# Tuning a minibinder against a PolB-like exonuclease domain

The target is a predicted 3'-5' exonuclease PolB-like domain-containing protein from Victivallis lenta.

Target sequence: MFYVFDIETMPDSSKISLLPEPEVKLGNLKDETKIAEKKAEARAEQIAKMALNPLYGRIICAVFSAPGVNGELESYRLTAGDDDEEEAALIAGCFDVLRQDGARLVTWNGMCFDVPFLFKRAAILGVPLHDVPVLPFWCKRYSTGPHIDLMQVWSNWNSQQYAKLDDVAGVCADDHKIKIDFRDFPELVKTEDGRNRIADYCEQDVRLTYRNFQKFNGVLF

Starting 64-residue minibinder: MKFEDFIRILAKESGLSEEEVKEIFRQHSNIDFDEIEKAGTLSKYLYLRLKFIFEFLLKRLKNQ

The two are predicted to dock like this:
């Protein structure tokens, strides 16, 4: 059974103190107010980039979706806040899905981001795999075996040909993503409503991924 | 959290009896549910772990 899969991440606030001072190019700028603004912008960008690196970011949402008996996608949604125990429980829940017999993944860029991020966070937090195969099983380059990464399929595994999910979905499925400001995630995870908004966004990416899957299936893989 | 309070909350949210909730865990999860019940209280991790397991099992059972 295949699962369309996506995650959302955010900065691990406990790791901010490990960041070096951001580099800022000031040139001949002398205005103290503008200098302070440039430093603040550089720091904000540095913090935002933490979400892309499993050493400094954490998983706050995961969505797995499969067609139900009526052919409509049914989603399993996991959320967590800025907390190691919550993230560990989320990761263990992801492994419950991957542990299912014959489990396969469908993603957009999941071989390069989502799946390595999940397994690296599991290693960092000490979440056991049990019967789940180790990371290389899920991320075989040039393969669509247990994992169909549609971005790799689209690009023919050529990084010069990578495309954005939203661009391909716009052409192939006449559909587009709703916008969300990822810098709002640290505040959103503090409430159930905020976590549901993040999960709604993540689930929309899963639906776009599934529509691209339907277009590619039997033509590109 | 106390184990019995956790079971009561899941039963209320799902519309199942408390015994039905316990039976789902016993039959369908790969965790030692009897040991958890014997302990009587849940850590934050274990509470979330069991909550996620229950949600996953319910969706699977509804789709059968």
């Amino acid at each position: 059974m295949f699962y369309v899969f996506d995650i959302e991440t955010m900065p691990d606030s406990s790791k901010i103190s490990l960041l070096p001072e951001p580099e800022v190019k000031l040139g001949n700028l002398k205005d103290e107010t503008k200098i302070a603004e440039k430093k603040a912008e550089a720091r904000a960008e540095q913090i935002a980039k933490m979400a892309l690196n499993p050493l400094y970011g954490r998983i706050i949402c995961a969505v797995f979706s499969a067609p139900g008996v009526n052919g409509e996608l049914e989603s399993y949604r996991l959320t967590a806040g800025d907390d190691d125990e919550e993230e560990a429980a989320l990761i263990a829940g992801c492994f419950d899905v991957l542990r299912q017999d014959g489990a396969r993944l469908v993603t957009w860029n999941g071989m390069c981001f989502d799946v390595p991020f999940l397994f690296k966070r599991a290693a960092i937090l000490g979440v056991p795999l049990h019967d789940v195969p180790v990371l290389p099983f899920w991320c075989k380059r040039y393969s669509t075996g247990p994992h169909i990464d549609l971005m790799q399929v689209w690009s023919n595994w050529n990084s010069q040909q990578y495309a954005k999910l939203d661009d391909v979905a716009g052409v192939c499925a006449d559909d587009h993503k709703i916008k969300i400001d990822f810098r709002d995630f640290p505040e959103l995870v503090k409430t159930e409503d905020g976590r549901n908004r993040i999960a709604d966004y993540c689930e929309q990416d899963v639906r776009l991924t599934y529509r691209n899957f339907q277009k590619f299936n039997g033509v590109l893989f | 959290m106390k184990f019995e309070d956790f079971i009561r909350i899941l039963a209320k949210e799902s519309g199942l009896s408390e015994e039905e909730v316990k039976e789902i865990f016993r039959q369908h999860s790969n965790i030692d549910f009897d040991e958890i019940e014997k302990a009587g209280t849940l850590s934050k991790y274990l509470y979330l772990r069991l909550k996620f397991i229950f949600e996953f099992l319910l969706k699977r059972l509804k789709n059968q």

The site spans a target helix, including Ala89, Ala92 and Asp96, and a neighbouring strand carrying Tyr76 and Leu78. The binder's fourth helix lies against this mix of hydrophobic and acidic side chains. All structures and binding effects here come from computation, not experiment. Each mutant builds on the current lead, initially the starting design.

## Phe6Leu and Leu48Asn

Is this mutant at least as good as the starting design?

Prediction: No, it falls far short, with no reliable binding pose. Binder Leu48 rests against target Glu86 and Ala89, where polar asparagine may fit poorly. Binder Phe6 makes no consistent target contact but could support the fold, so either mutation may be responsible.

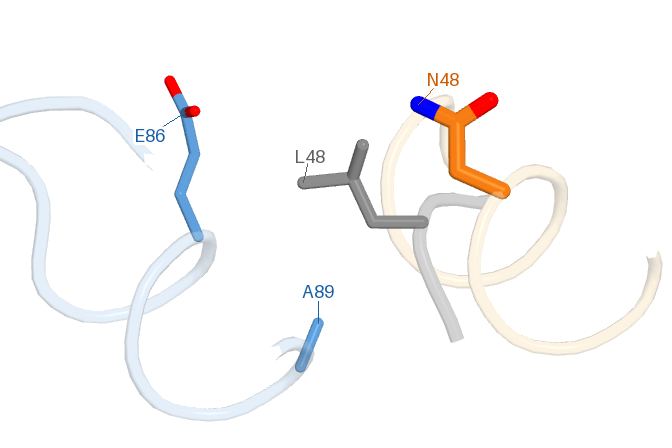
Leu48Asn beside target Glu86 and Ala89, with the old side chain gray, the new one orange and target residues blue. Throughout, dashed lines are the polar contacts of just the one model drawn; the description keeps to bonds found in a majority of the models.

## Leu48Val and Glu55Gln

Does this pair help or hurt binding?

Prediction: It helps, making this the current lead. As the pose shifts, valine keeps leucine's contacts and adds target Leu90. Binder Gln55 packs against target Tyr76 and hydrogen-bonds to the Arg77 backbone, residues that glutamate only grazed. Either mutation could drive the gain.

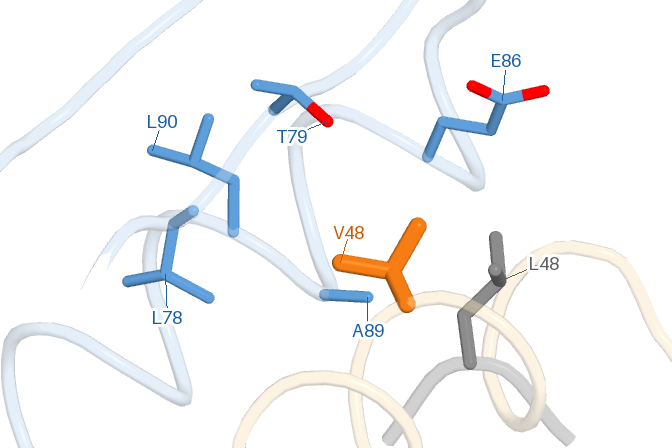
Leu48Val with target Glu86, Ala89 and Leu90.

## Phe56Tyr

If we introduce Phe56Tyr, does binding go down?

Prediction: Yes, it drops sharply. Tyrosine keeps the contact with target Tyr76, adds Asp96 and Val97, and hydrogen-bonds to Gln100. These gains do not explain the drop, though hydrogen bonds lost elsewhere, to target Glu85 and Asn196, may contribute.

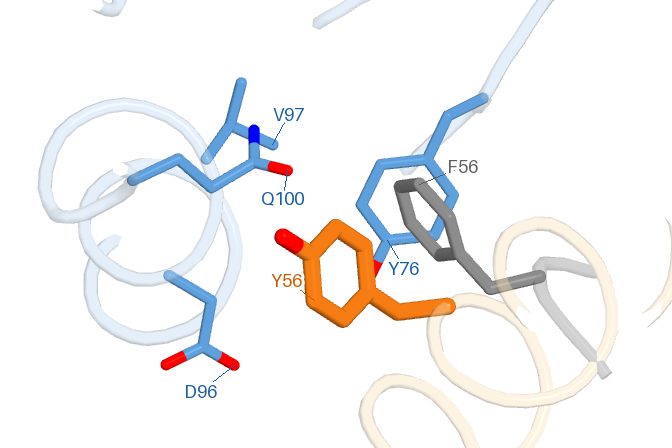
Phe56Tyr among target Tyr76, Asp96, Val97 and Gln100.

## Tyr45Arg and Lys59Asn

Can this mutant match the current lead?

Prediction: No, it is far worse and finds no convincing pose. In the lead, binder Tyr45 covers target Glu85, Ala88 and Ala89, while binder Lys59 lies against target Glu74 and Tyr76. Losing the ring or shortening the lysine could each cost packing.

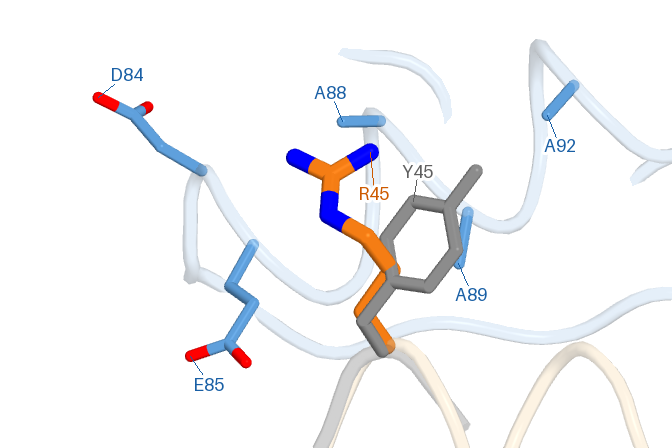
Tyr45Arg overlaid on the earlier pose, near target Glu85, Ala88 and Ala89.

## Arg49His and Phe56Leu

Do these mutations hurt or help?

Prediction: They hurt badly, leaving the binder's placement uncertain. Binder Arg49 forms a salt bridge with target Asp96 that the shorter, mostly neutral histidine is unlikely to reproduce. Leucine, meanwhile, removes an aromatic partner for target Tyr76.

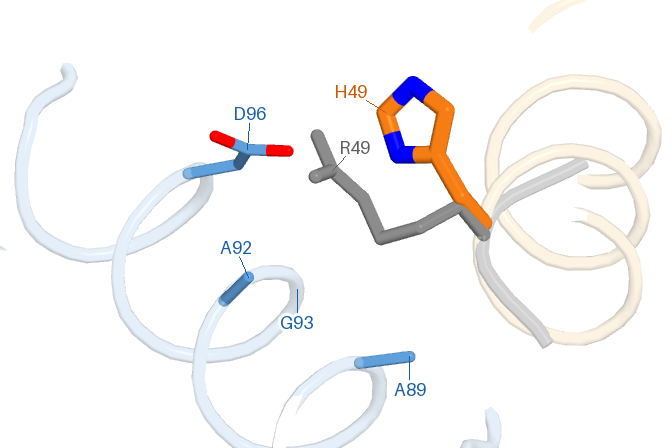
Arg49His overlaid on the earlier pose, near target Ala92 and Asp96.

## Lys59Phe

Does Lys59Phe weaken binding?

Prediction: No, binding improves, and this becomes the current lead. The pose shifts, and phenylalanine adds target Tyr3 and Ser75 to lysine's contacts with Glu74 and Tyr76. A flat, nonpolar ring probably suits the two tyrosines better than a flexible, charged chain does.

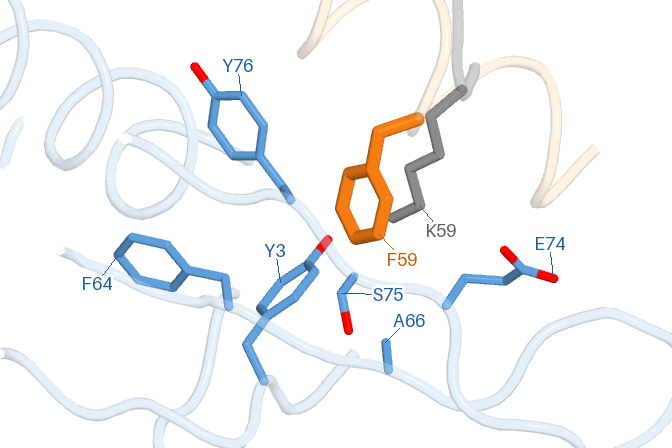
Lys59Phe near target Tyr3 and Tyr76, with the old binder overlaid on the new pose.

## Tyr45Phe and Asn63Arg

Does this pair keep up with the current lead?

Prediction: Yes, it roughly matches it, but is not carried forward. Phenylalanine covers target Glu85, Ala88 and Ala89 just as tyrosine does, suggesting the hydroxyl is dispensable. Binder Arg63 turns a glancing contact with target Met1 into packing, without evident benefit.

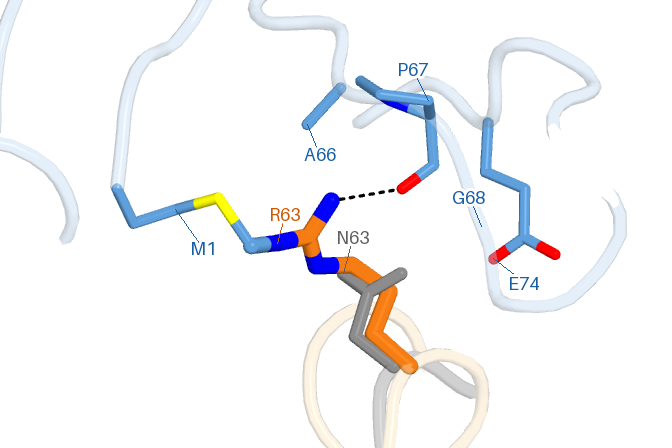
Asn63Arg near target Met1, Pro67 and Glu74.

## Arg49Leu and Gln64Val

Are these mutations a help or a hindrance?

Prediction: A major hindrance. Binder Leu49 loses the salt bridge to target Asp96 and only brushes Ala89 and Ala92. Binder position 64 hardly reaches target Val69 with either side chain, so Arg49Leu is the likelier cause.

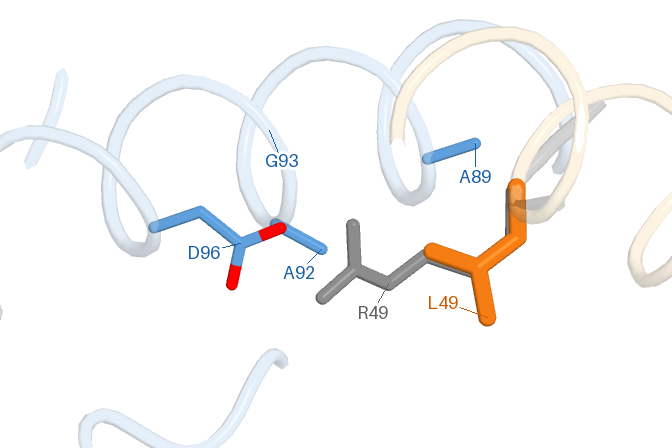
Arg49Leu facing target Ala89, Ala92 and Asp96.

## Arg49Asp and Phe52Thr

With both mutations in place, does binding fall?

Prediction: Yes, steeply, and no dependable pose emerges. Aspartate puts a negative charge where arginine paired with target Asp96, inviting repulsion. Threonine is probably too small to replace the ring that covers target Leu78, Ala89 and Leu90.

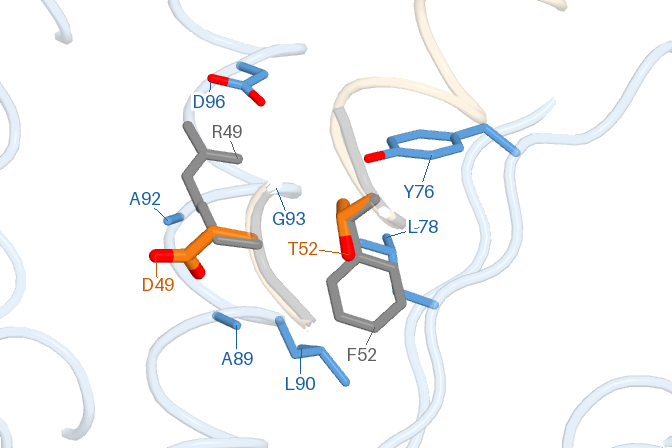
Arg49Asp and Phe52Thr overlaid on the earlier pose, near target Leu78, Leu90 and Asp96.

## Phe52Tyr and Phe59Leu

The bar is the current lead. Does this mutant reach it?

Prediction: Yes, it comes out about level, and the lead stays. Binder Tyr52 trades packing against target Ala89 and Leu90 for hydrogen bonds to Thr79. Binder Leu59 keeps only target Glu74. New contacts, including a salt bridge from binder Lys62 to that glutamate, may offset the lost packing.

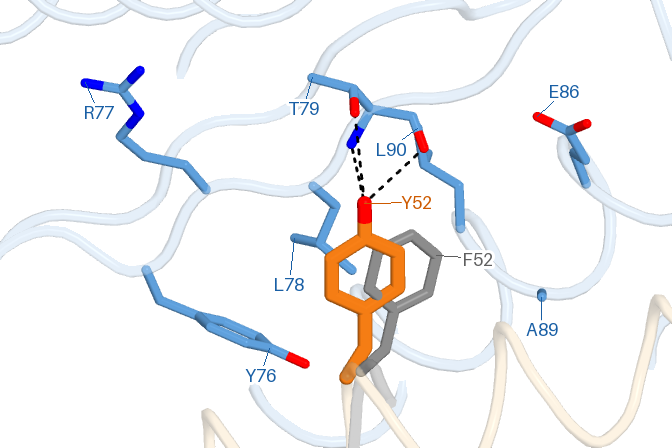
Phe52Tyr beside target Tyr76, Leu78 and Thr79.

## Arg49Tyr and Leu57Asn

Does binding gain or suffer from this pair?

Prediction: It gains, and both mutations join the current lead. Binder Tyr49 replaces the salt bridge to target Asp96 with a hydrogen bond and packs across Ala89, Ala92 and Asp96. It also removes a positive charge near target Arg99. Binder position 57 has no stable target contact before or after, so tyrosine is the likelier contributor, though it is not tested alone.

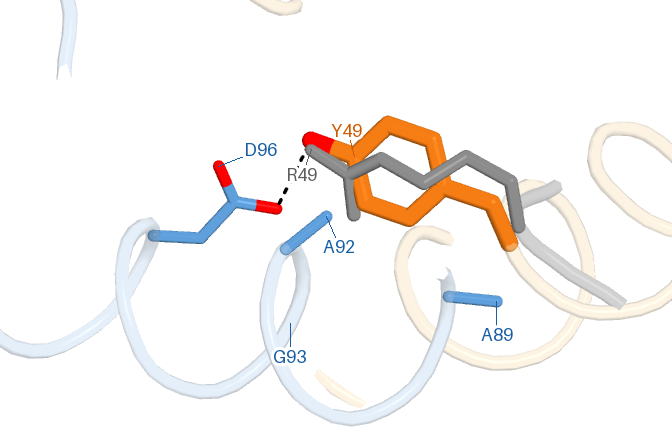
Arg49Tyr facing target Ala89, Ala92 and Asp96.

## Ile53Met and Phe59Arg

Do these two mutations lower binding?

Prediction: Yes, by a lot. In a shifted pose, binder Arg59 hydrogen-bonds to the backbone of target Ser75 but gives up the ring's contacts with Tyr3 and Glu74. Binder Met53 loses isoleucine's faint contacts with target Tyr76 and Asp96. The missing aromatic packing may matter most.

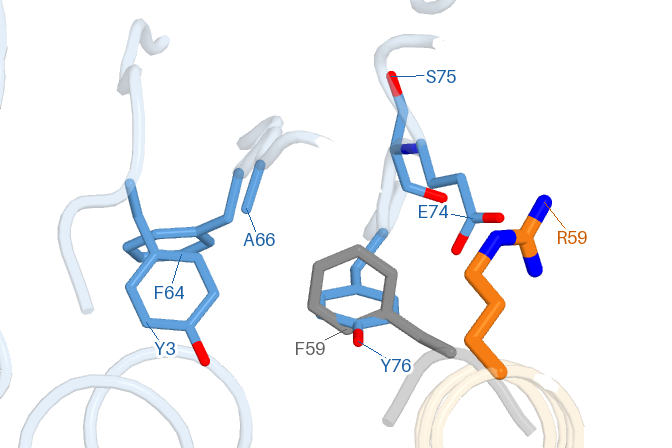
Phe59Arg near target Tyr3, Ser75 and Tyr76.

## Lys44Gln and Phe59Tyr

Does this mutant measure up to the current lead?

Prediction: No, it lands far below, without a trustworthy pose. Glutamine lacks the charge for lysine's salt bridge to target Asp83. Tyrosine adds a hydroxyl that may be hard to accommodate near target Tyr3 and Tyr76. The two effects cannot be separated.

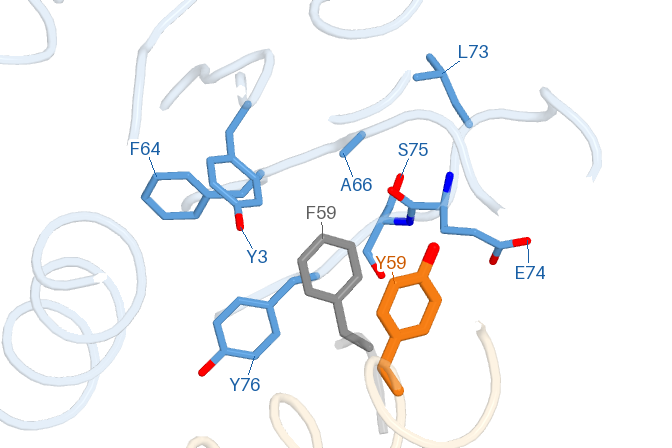
Phe59Tyr overlaid on the earlier pose, near target Tyr3, Glu74 and Tyr76.

## Tyr49Gln and Arg60Phe

Does this combination help or hurt?

Prediction: It hurts greatly. Although glutamine can form hydrogen bonds, binder Gln49 loses the one to target Asp96 and only skims Ala89 and Ala92. Binder Phe60 makes fuller contact with target Gln100 than arginine does, apparently without making up the loss.

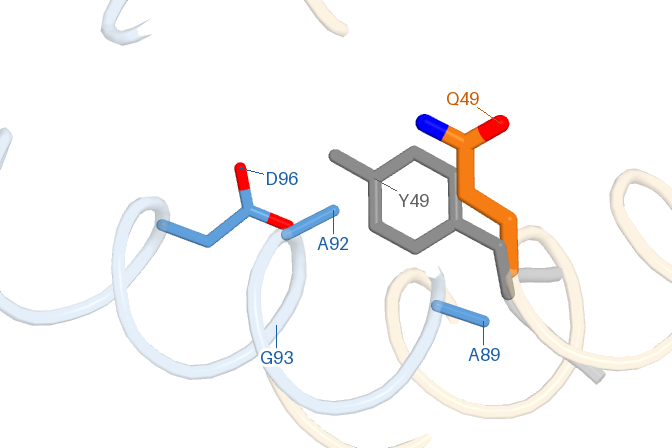
Tyr49Gln facing target Ala89, Ala92 and Asp96.

## Lys62Arg and Gln64Trp

If we make both mutations, does binding drop?

Prediction: No, it holds about steady, and the lead is unchanged. Binder Arg62 loosens lysine's contact with target Glu74, while tryptophan, like glutamine, scarcely meets target Val69. This end of the binder seems to contribute little.

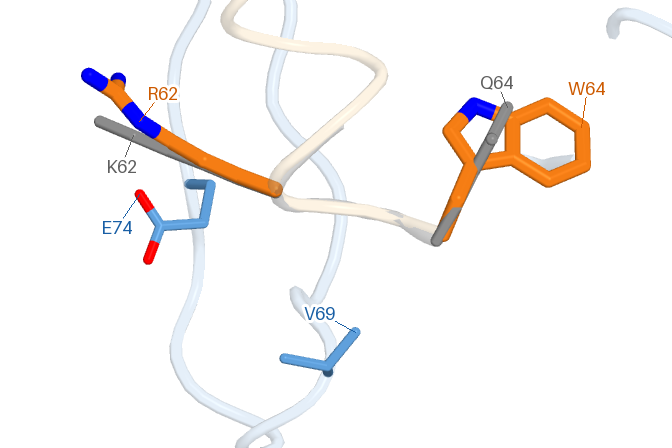
Lys62Arg and Gln64Trp near target Val69 and Glu74.

## Phe52Leu and Phe56Tyr

Is this pair at least the equal of the current lead?

Prediction: Yes, it is about even, though not adopted. Binder Leu52 keeps target Leu78 and the backbone hydrogen bond to Tyr76, but loses Ala89 and Leu90. Binder Tyr56 retains the ring's packing and adds hydrogen bonds to target Gln100 and the Asp96 backbone. Phe56Tyr alone fares very poorly in an earlier lead, so its effect appears to depend on context.

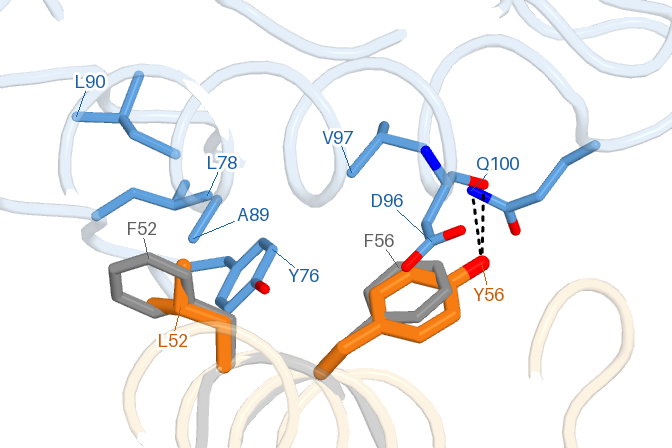
Phe52Leu and Phe56Tyr with target Tyr76, Leu78, Asp96 and Gln100.

## Tyr49Val and Phe52Trp

Is binding helped or hurt here?

Prediction: It is hurt. Binder Val49 keeps target Ala89 but loses Ala92 and Asp96. Binder Trp52 still covers target Leu78 and Ala89, exchanging Leu90 for Thr79. Valine's short reach is a plausible cause, though tryptophan's bulk may also play a part.

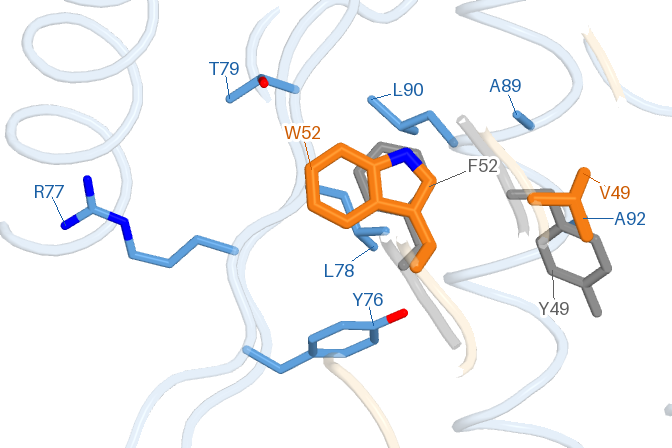
Tyr49Val and Phe52Trp near target Leu78, Thr79, Ala89 and Ala92.

## The final design

The best design is the Arg49Tyr and Leu57Asn mutant, which also carries Leu48Val, Glu55Gln and Lys59Phe. It is predicted to bind far better than the starting design, with a confidently modelled interface.

Final sequence: MKFEDFIRILAKESGLSEEEVKEIFRQHSNIDFDEIEKAGTLSKYLYVYLKFIFQFNLFRLKNQ

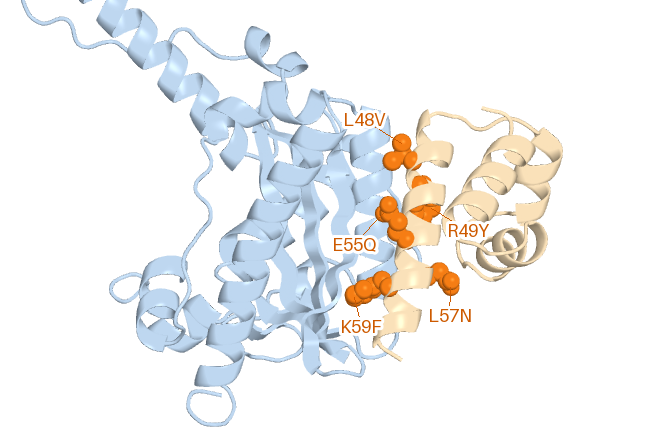
The final complex, with the target pale blue, the binder pale orange and the mutated side chains as orange spheres.

## What this target wants

The predictions favor a helix with aromatic side chains at binder positions 45, 49, 52, 56 and 59. The clearest evidence is for Phe59, against target Tyr3 and Tyr76. Position 49 appears to need both packing and a polar link to target Asp96, which tyrosine and arginine supply. Around these, the best design has binder Lys44 paired with target Asp83, a small hydrophobic Val48 against target Ala89, and a neutral Gln55 beside target Tyr76.

Judging from double mutants, binder position 45 accepts phenylalanine or tyrosine, position 52 accepts phenylalanine, tyrosine or leucine, and positions 62 to 64 are permissive. Phenylalanine is the safer choice at 56.

The predictions argue against side chains at binder position 49 that abandon target Asp96. With less certainty, since these mutations come in pairs, they also discourage small polar residues at binder positions 48 and 52, removing the charge at 44, arginine at 45, and asparagine, arginine or tyrosine at 59.